# Designing a minibinder against thymidylate kinase

The binder covers a surface of Escherichia coli thymidylate kinase formed by several helices, their neighboring loops and part of a strand, where charged and polar side chains mingle with a few nonpolar ones.

Target sequence: MRSKYIVIEGLEGAGKTTARNVVVETLEQLGIRDMVFTREPGGTQLAEKLRSLVLDIKSVGDEVITDKAEVLMFYAARVQLVETVIKPALANGTWVIGDRHDLSTQAYQGGGRGIDQHMLATLRDAVLGDFRPDLTLYLDVTPEVGLKRARARGELDRIEQESFDFFNRTRARYLELAAQDKSIHTIDATQPLEAVMDAIRTTVTHWVKELDA

Starting binder, 93 residues: GVEEDLEELFEEILEFMDENFPGSGAAEFLADLIKEFDKDSDEDQELALYALDGLMDQAEFAGDRALFRRAYYYFERALRVFRRLREERAARQ

The two are predicted to dock like this:
């Protein structure tokens, strides 16, 4: 079986760390043990510096980073990670489990910030060509539920900078894109955590078994 | 019983957090939640699990595999204890 690229997506508080652990455990039970983990933006020295510039409240003092500059920095981090970490791992037979990828940019910058979808599609195609995850697990949660969970996780400061309207638009874009792409599997993450874990386990197990068909 | 198991779990978690997660927002949240924890509240149980998940994420970000495994142990133990609490609650109705 050829190694695959699996990505986990969702709003803050959706449970992506737990989901990753369930994916890992499920793959191990299926005999897949050679895995690396990524997060975006991040995962290389350059990508981690870009992450700090984009996500750190005080990264550039009082200067406001423009929406287009933000998008370009996400894509710079993404291409560095894809070319230097993800593609080489896959070429060596190593599975890659990612925390966020291009769908995050489509949802957050496209939906949340309202950036032109044609611009984002053009950047994606220029940067990634045909490179896409083999499976995306989208953990669907309402902003209200996600915020409460994010507070428990200690993630309050970044979330408090954006409105619920931003997160509602982001969620709406995630759902729209998931409906158009069969490689994106939506998981109802408003359920109790054990039910979310069971849904992920079932989805991943079924998906892996169909790869052998 | 399960109430004693819960008390032991929380005592161990508090010590674990004091030793390994000073200044962590998730650790502070969980410590506050433990002080007034309602064993029959689904919300309290879920929030505790998400706080433990946050500790796991912090350990992984730091690249500390041993710390991650210890946080994961408490996450799994919490799942089992909370499942028993819910089962006992269901039996009382």
């Amino acid at each position: 079986m050829r190694s695959k690229y699996i990505v986990i997506e969702g709003l803050e508080g959706a449970g992506k760390t737990t989901a990753r652990n369930v994916v890992v455990e499920t793959l191990e039970q299926l005999g897949i043990r050679d895995m690396v983990f990524t997060r975006e933006p991040g995962g290389t020295q350059l990508a981690e510096k870009l992450r700090s510039l984009v996500l750190d409240i005080k990264s550039v003092g009082d200067e406001v980073i423009t929406d287009k500059a933000e998008v370009l920095m996400f894509y710079a981090a993404r291409v560095q990670l894809v070319e230097t970490v993800i593609k080489p791992a896959l070429a060596n037979g190593t599975w890659v489990i990612g925390d966020r990828h291009d769908l995050s940019t489509q949802a957050y910058q496209g939906g949340g910030r309202g950036i032109d979808q044609h611009m984002l599609a053009t950047l994606r195609d220029a940067v990634l060509g045909d490179f896409r995850p083999d499976l995306t697990l989208y953990l669907d949660v309402t902003p209200e539920v996600g915020l409460k969970r994010a507070r428990a996780r200690g993630e309050l400061d970044r979330i408090e900078q954006e409105s619920f309207d931003f997160f509602n638009r982001t969620r709406a874009r995630y759902l729209e894109l998931a409906a158009q792409d069969k490689s994106i599997h939506t998981i109802d993450a408003t359920q109790p955590l054990e039910a979310v874990m069971d849904a992920i386990r079932t989805t991943v197990t079924h998906w892996v078994k169909e790869l052998d068909a | 019983g399960v109430e004693e198991d819960l008390e032991e779990l929380f005592e161990e978690i508090l010590e674990f957090m004091d030793e390994n997660f000073p200044g962590s927002g998730a650790a502070e949240f969980l410590a506050d939640l433990i002080k007034e924890f309602d064993k029959d509240s689904d919300e309290d149980q879920e929030l505790a699990l998400y706080a433990l998940d946050g500790l796991m994420d912090q350990a992984e970000f730091a690249g500390d595999r041993a710390l991650f495994r210890r946080a994961y142990y408490y996450f799994e133990r919490a799942l089992r204890v909370f499942r028993r609490l819910r089962e006992e609650r269901a039996a009382r109705q």

All structures and binding outcomes here come from computation, not measurement. Each round mutates the parent, meaning the best design so far, and is compared with it.

## Round 1: p.Leu47Ala

What happens when Leu47, in the binder's third helix, becomes alanine?

Prediction: Computed binding goes down. Leucine packs against the target's Lys148 and Ala152, whereas alanine only grazes Ala152. Binder Glu43 gains packing on Lys148, apparently too little to compensate.

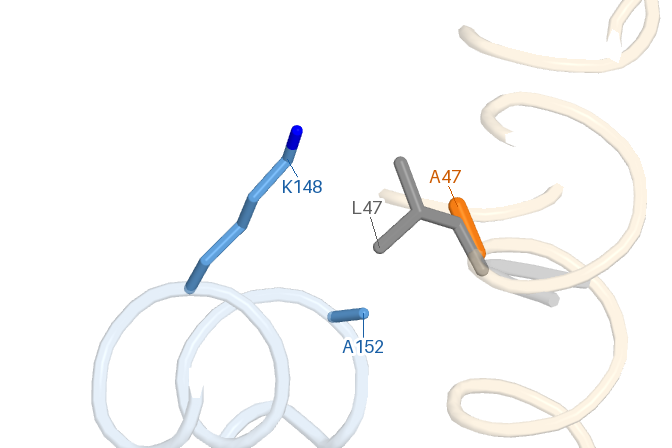
p.Leu47Ala beside Lys148 and Ala152, with the old side chain gray, the new one orange and target residues blue. Dashes in these pictures mark polar contacts in a single prediction; some don't hold up in repeat predictions, and the text doesn't count them.

## Round 2: p.Gly25Lys, p.Glu43Asp, p.Met56Glu

How does the binder fare with Lys25 in helix 2, plus Asp43 and Glu56 in helix 3?

Prediction: It is a much poorer predicted binder. Lys25 rests on target Gly154, which glycine hardly reached, and Asp43 preserves the salt bridge to Lys148. Position 56 trades packing on Thr17 for a hydrogen bond to Asn21. These contacts do not explain so large a drop.

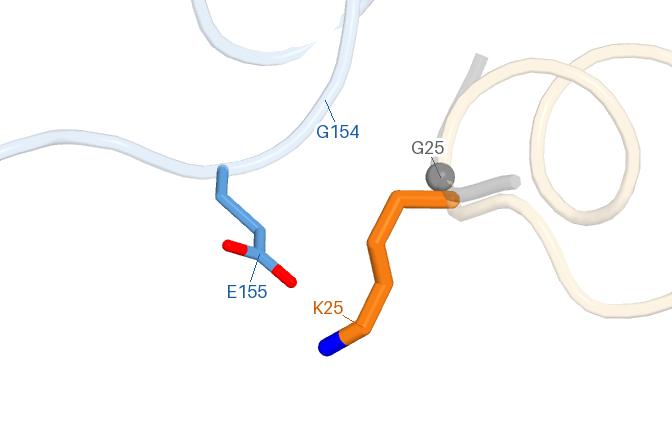
p.Gly25Lys near target Gly154 and Glu155.

## Round 3: p.Glu46Ala, p.Asp53Trp, p.Phe75Asn

What follows from Ala46 and Trp53 in helix 3, with Asn75 in helix 4?

Prediction: The design is far less likely to bind, by the model, which cannot place it reliably. In the parent, Glu46 contacts the target's Pro192 and Leu193, Asp53 engages Thr17, Thr18 and Arg153, and Phe75 packs on Leu193. Any of the mutations could be responsible.

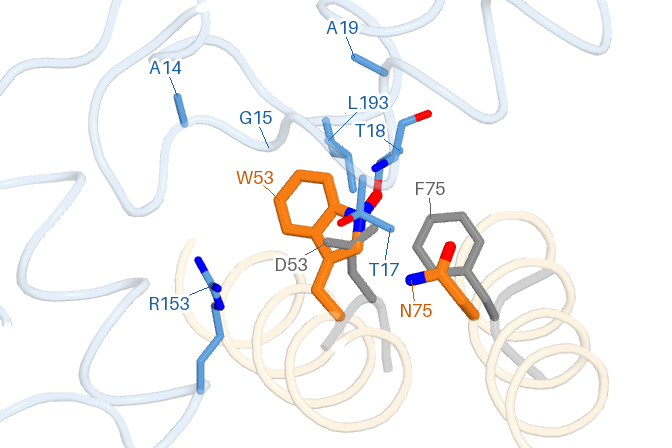
p.Asp53Trp and p.Phe75Asn with target Thr17, Thr18, Arg153 and Leu193.

## Round 4: p.Asp5Glu, p.Asp57Glu

What is the effect of lengthening binder Asp5 and Asp57 to glutamate?

Prediction: Predicted binding is stronger, and this design becomes the parent. Position 5, in helix 1, has no stable target contact either way. In helix 3, Glu57 keeps aspartate's hydrogen bond and packing with Thr17 and its salt bridge to Arg153, while lying near the target's acidic Asp99 as well as Glu155. The contacts offer no clear reason for the gain.

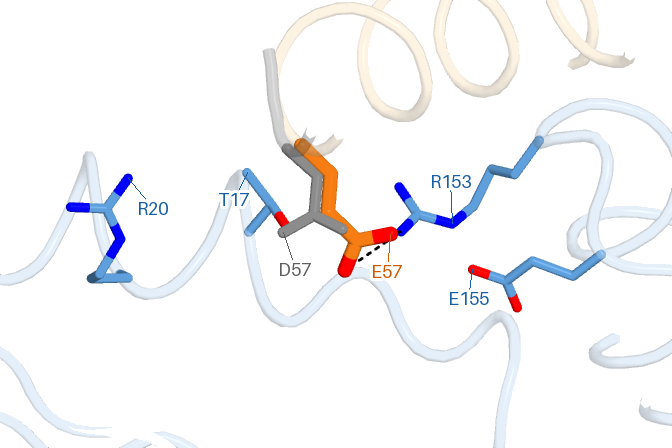
p.Asp57Glu among target Thr17, Arg20, Arg153 and Glu155.

## Round 5: p.Gly54Gln

What does glutamine do in place of Gly54 in the binder's helix 3?

Prediction: It is predicted to destabilize the complex greatly. Gln54 packs on target Arg153, which glycine only brushed, but binder Ala26 and Tyr50 lose their packing on that arginine and Asp53 loses its salt bridge. Despite new contacts elsewhere with Ala152 and Gly15, the added bulk probably crowds Arg153 away from its partners.

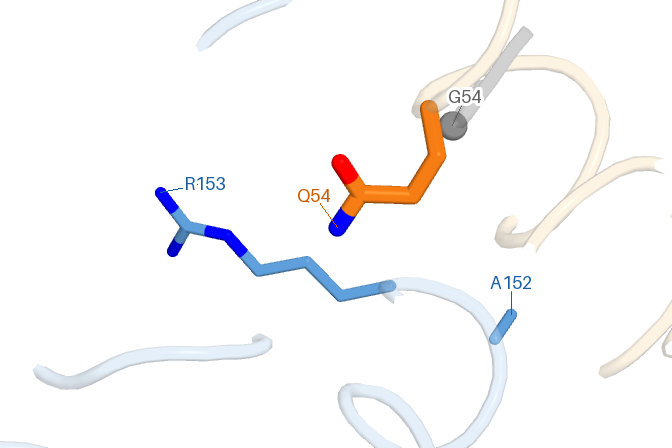
p.Gly54Gln beside target Ala152 and Arg153.

## Round 6: p.Glu43Arg

How does the complex respond to reversing the charge at binder position 43?

Prediction: Computed binding goes down sharply. Glutamate forms a salt bridge with target Lys148, whereas arginine sets a positive charge beside it, so repulsion is the likely cause. Binder Tyr72 also loses its hydrogen bond to Glu25.

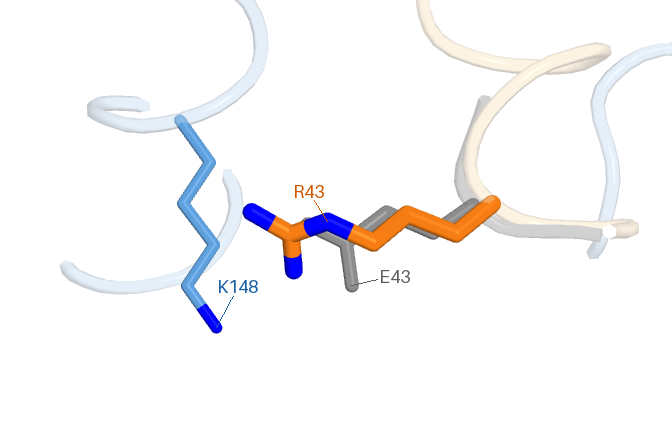
p.Glu43Arg next to target Lys148.

## Round 7: p.Asp53Asn

What if binder Asp53 becomes its neutral counterpart, asparagine?

Prediction: Predicted binding is much weaker. Asn53 retains one hydrogen bond to target Thr18 but loses the bond to that residue's backbone, along with the salt bridge and backbone hydrogen bond to Arg153. The two side chains are similar in size, which suggests that the charge matters.

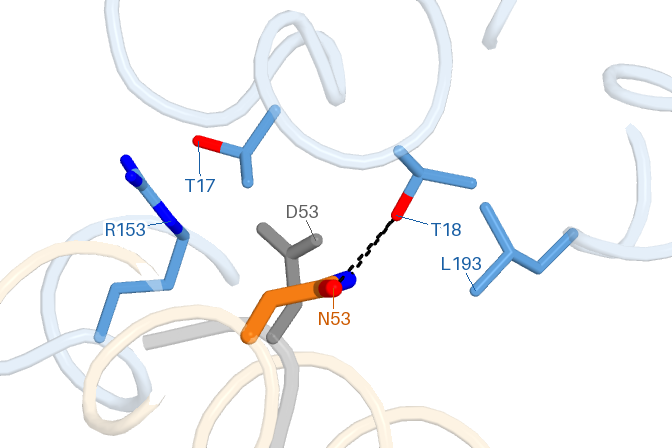
p.Asp53Asn with target Thr17, Thr18, Arg153 and Leu193.

## Round 8: p.Glu46Lys

What comes of lysine at position 46 in the binder's helix 3?

Prediction: By the model, this design is far less likely to bind, and its placement is uncertain. Glu46 packs on target Pro192 and hydrogen bonds to the Leu193 backbone. A carboxylate can accept a bond from a backbone NH, which neither lysine nor the earlier alanine side chain can do, and this may explain the loss.

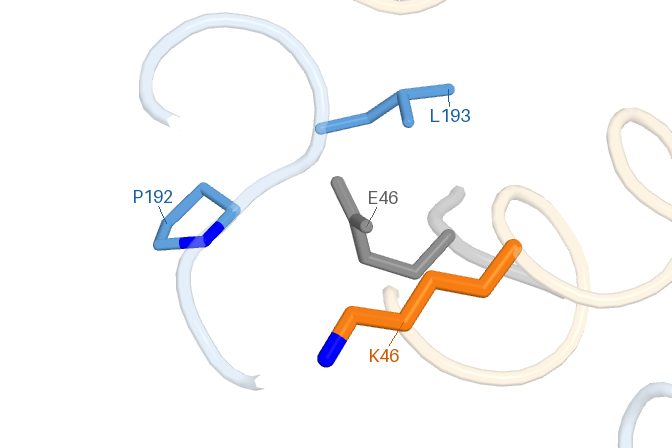
p.Glu46Lys by target Pro192 and Leu193.

## Round 9: p.Tyr72Lys

How does lysine compare with Tyr72 in the binder's helix 4?

Prediction: The mutation is predicted to stabilize the complex and is carried forward. Tyrosine's hydrogen bond to target Glu25 becomes a salt bridge. Opposite charges probably suit this spot better, especially as binder Glu76 also sits near Glu25.

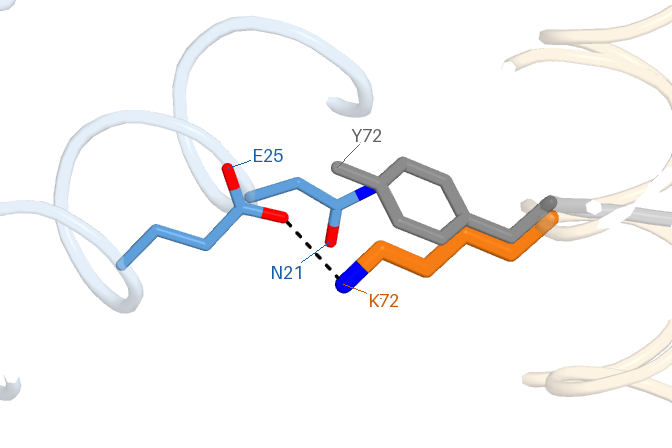
p.Tyr72Lys with target Asn21 and Glu25.

## Round 10: p.Leu47Ala, p.Tyr50Val

What happens when Leu47 and Tyr50 in the binder's helix 3 both shrink?

Prediction: The result is a far poorer predicted binder. Ala47 gives up the packing on target Lys148 and Ala152. Tyr50 hydrogen bonds to Arg149 and packs on Arg149, Arg153 and Leu193, while valine keeps only the Arg149 packing. Binder Glu43, Leu49 and Glu57 lose contacts too, suggesting that the whole helix sits less snugly.

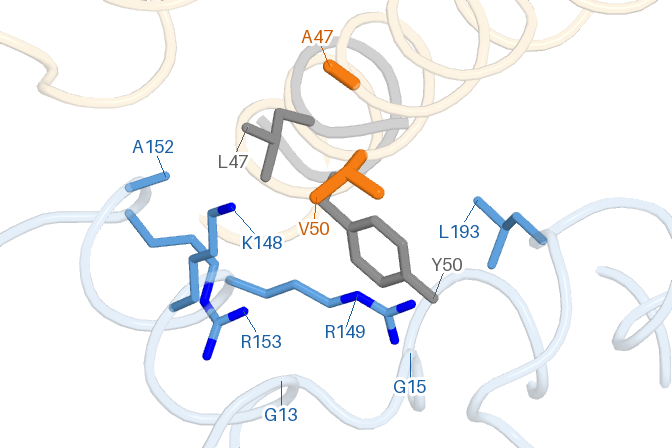
p.Tyr50Val and p.Leu47Ala facing target Lys148, Arg149, Ala152, Arg153 and Leu193.

## Round 11: p.Asp53Asn, p.Arg86Tyr

What does the binder's Asn53 do when paired with Tyr86 in helix 4?

Prediction: Computed binding goes down steeply. Asn53 still touches target Thr17 and Thr18 but again lacks the Arg153 salt bridge and the bond to Thr18's backbone. Tyr86 makes no lasting contact where arginine paired with Glu194. Since Asn53 alone was very costly in an earlier parent, the share due to Tyr86 is unclear.

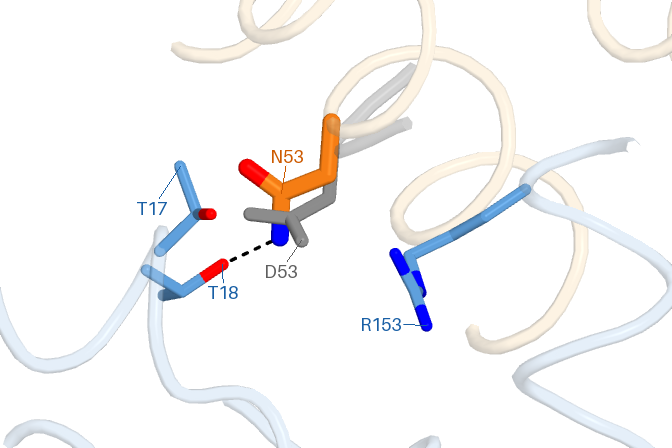
p.Asp53Asn near target Thr17, Thr18 and Arg153.

## Round 12: p.Tyr50Lys

What is the effect of lysine in place of binder Tyr50?

Prediction: The design is much less likely to bind in the model, which finds no dependable arrangement for the pair. Lysine lacks tyrosine's broad ring and would bring a positive charge close to target Arg149 and Arg153. Either could contribute.

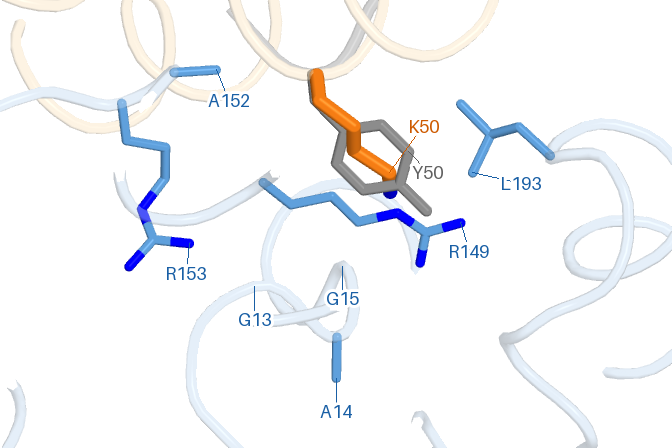
p.Tyr50Lys amid target Arg149, Ala152, Arg153 and Leu193.

## Round 13: p.Glu57His, p.Glu60Ile, p.Arg83Asn

How does the binder fare with His57 and Ile60 in helix 3 and Asn83 in helix 4?

Prediction: Predicted binding is far weaker. His57 keeps its contacts with target Thr17 but not Arg153, Ile60 merely packs on Arg20, and Asn83 hydrogen bonds to Glu194. Each replaces a salt bridge, a plausible combined cause, though none is tested alone. Binder Phe75 and Leu79 also lose some packing.

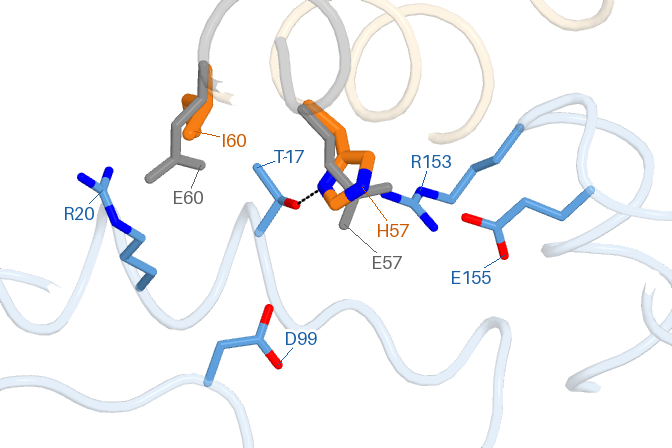
p.Glu57His and p.Glu60Ile with target Thr17, Arg20 and Arg153.

## Round 14: p.Phe75Asn, p.Arg86His

What follows from Asn75 and His86 in the binder's helix 4?

Prediction: Together they are predicted to destabilize the complex severely. Phenylalanine's packing on target Thr18 and Leu193 disappears, as does arginine's salt bridge to Glu194, and neither replacement holds a contact. Binder Glu46 leaves Pro192 and Leu193 for Arg149, hinting that helix 4 helps position helix 3.

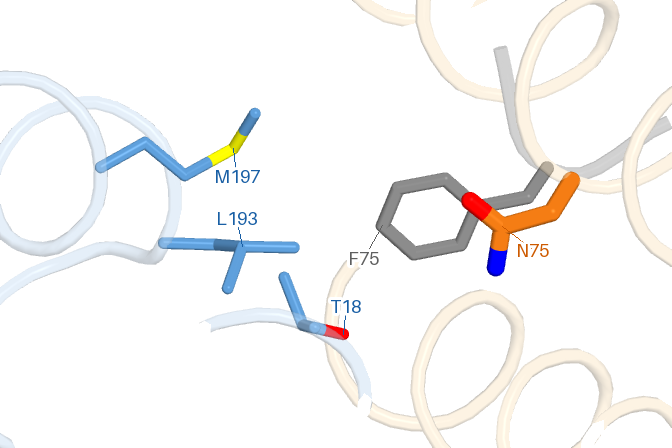
p.Phe75Asn opposite target Thr18, Leu193 and Met197.

## Round 15: p.Asp53Glu, p.Glu57Asp, p.Phe61Asp

What happens with Glu53, Asp57 and Asp61 along the binder's helix 3?

Prediction: This is a better predicted binder and becomes the parent. Glu53 keeps aspartate's contacts with target Thr17, Thr18 and Arg153 and adds packing on Gly15. Asp57, the starting residue, still bonds to Thr17 and Arg153 but no longer lies near Asp99. Asp61 forms a salt bridge with Arg39, where phenylalanine only packed. Better charge matching may explain the gain, but no single mutation can be credited.

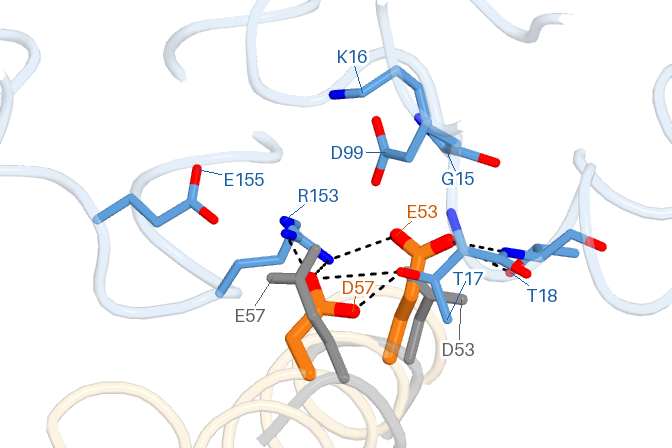
p.Asp53Glu and p.Glu57Asp with target Gly15, Thr17, Thr18, Asp99 and Arg153.

## Round 16: p.Tyr50Leu

How does leucine compare with tyrosine at binder position 50?

Prediction: Computed binding goes down a long way. Leucine still packs on target Arg149, Arg153 and Leu193 but cannot hydrogen bond to Arg149, and binder Leu47 loses its packing on Lys148. Taken with the valine and lysine designs, this suggests that tyrosine's hydroxyl, its flat ring or both are needed.

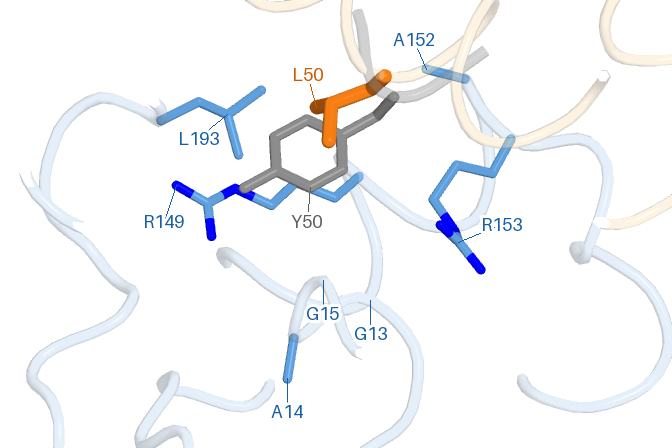
p.Tyr50Leu among target Arg149, Ala152, Arg153 and Leu193.

## The best design and what the target wants

The best design comes from round 15 and carries p.Asp5Glu, p.Asp53Glu, p.Phe61Asp and p.Tyr72Lys. Its predicted binding is much stronger than the starting binder's, and its interface is modelled with confidence.

Final sequence: GVEEELEELFEEILEFMDENFPGSGAAEFLADLIKEFDKDSDEDQELALYALEGLMDQAEDAGDRALFRRAKYYFERALRVFRRLREERAARQ

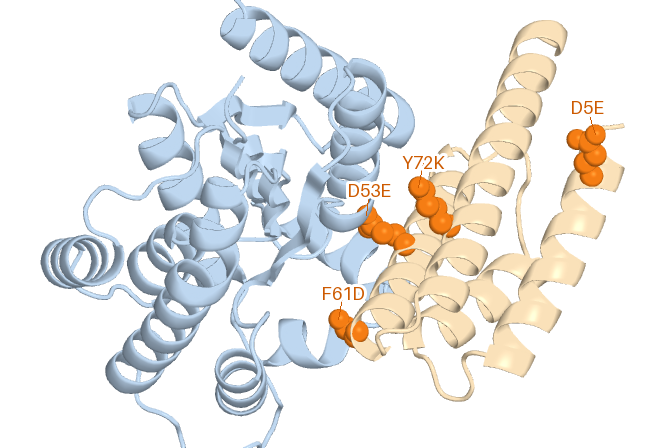
The whole final complex, with the target pale blue, the binder pale orange and side chains that differ from the start as orange spheres.

The predictions favor an acidic helix 3 facing the target's basic residues and backbone. Single mutations support glutamate at binder position 43 for Lys148, glutamate at 46 for the Leu193 backbone, and an acid at 53 for Thr18 and Arg153. Acids at 57, 60 and 61 pair with Arg153, Arg20 and Arg39, though they are tested only in combinations. Among these charges, the model prefers Tyr50 against Arg149, Leu47 for packing on Lys148, and Gly54 to leave room for Arg153.

On helix 4, the predictions favor lysine at 72 opposite the target's Glu25. With less direct evidence, they also favor keeping Phe75 against Leu193, and Arg83 and Arg86 beside Glu194. They argue against positive charge at binder positions 43, 46 or 50, a neutral amide at 53, bulk at 54, shrinking Leu47 and replacing Tyr50 with an aliphatic side chain.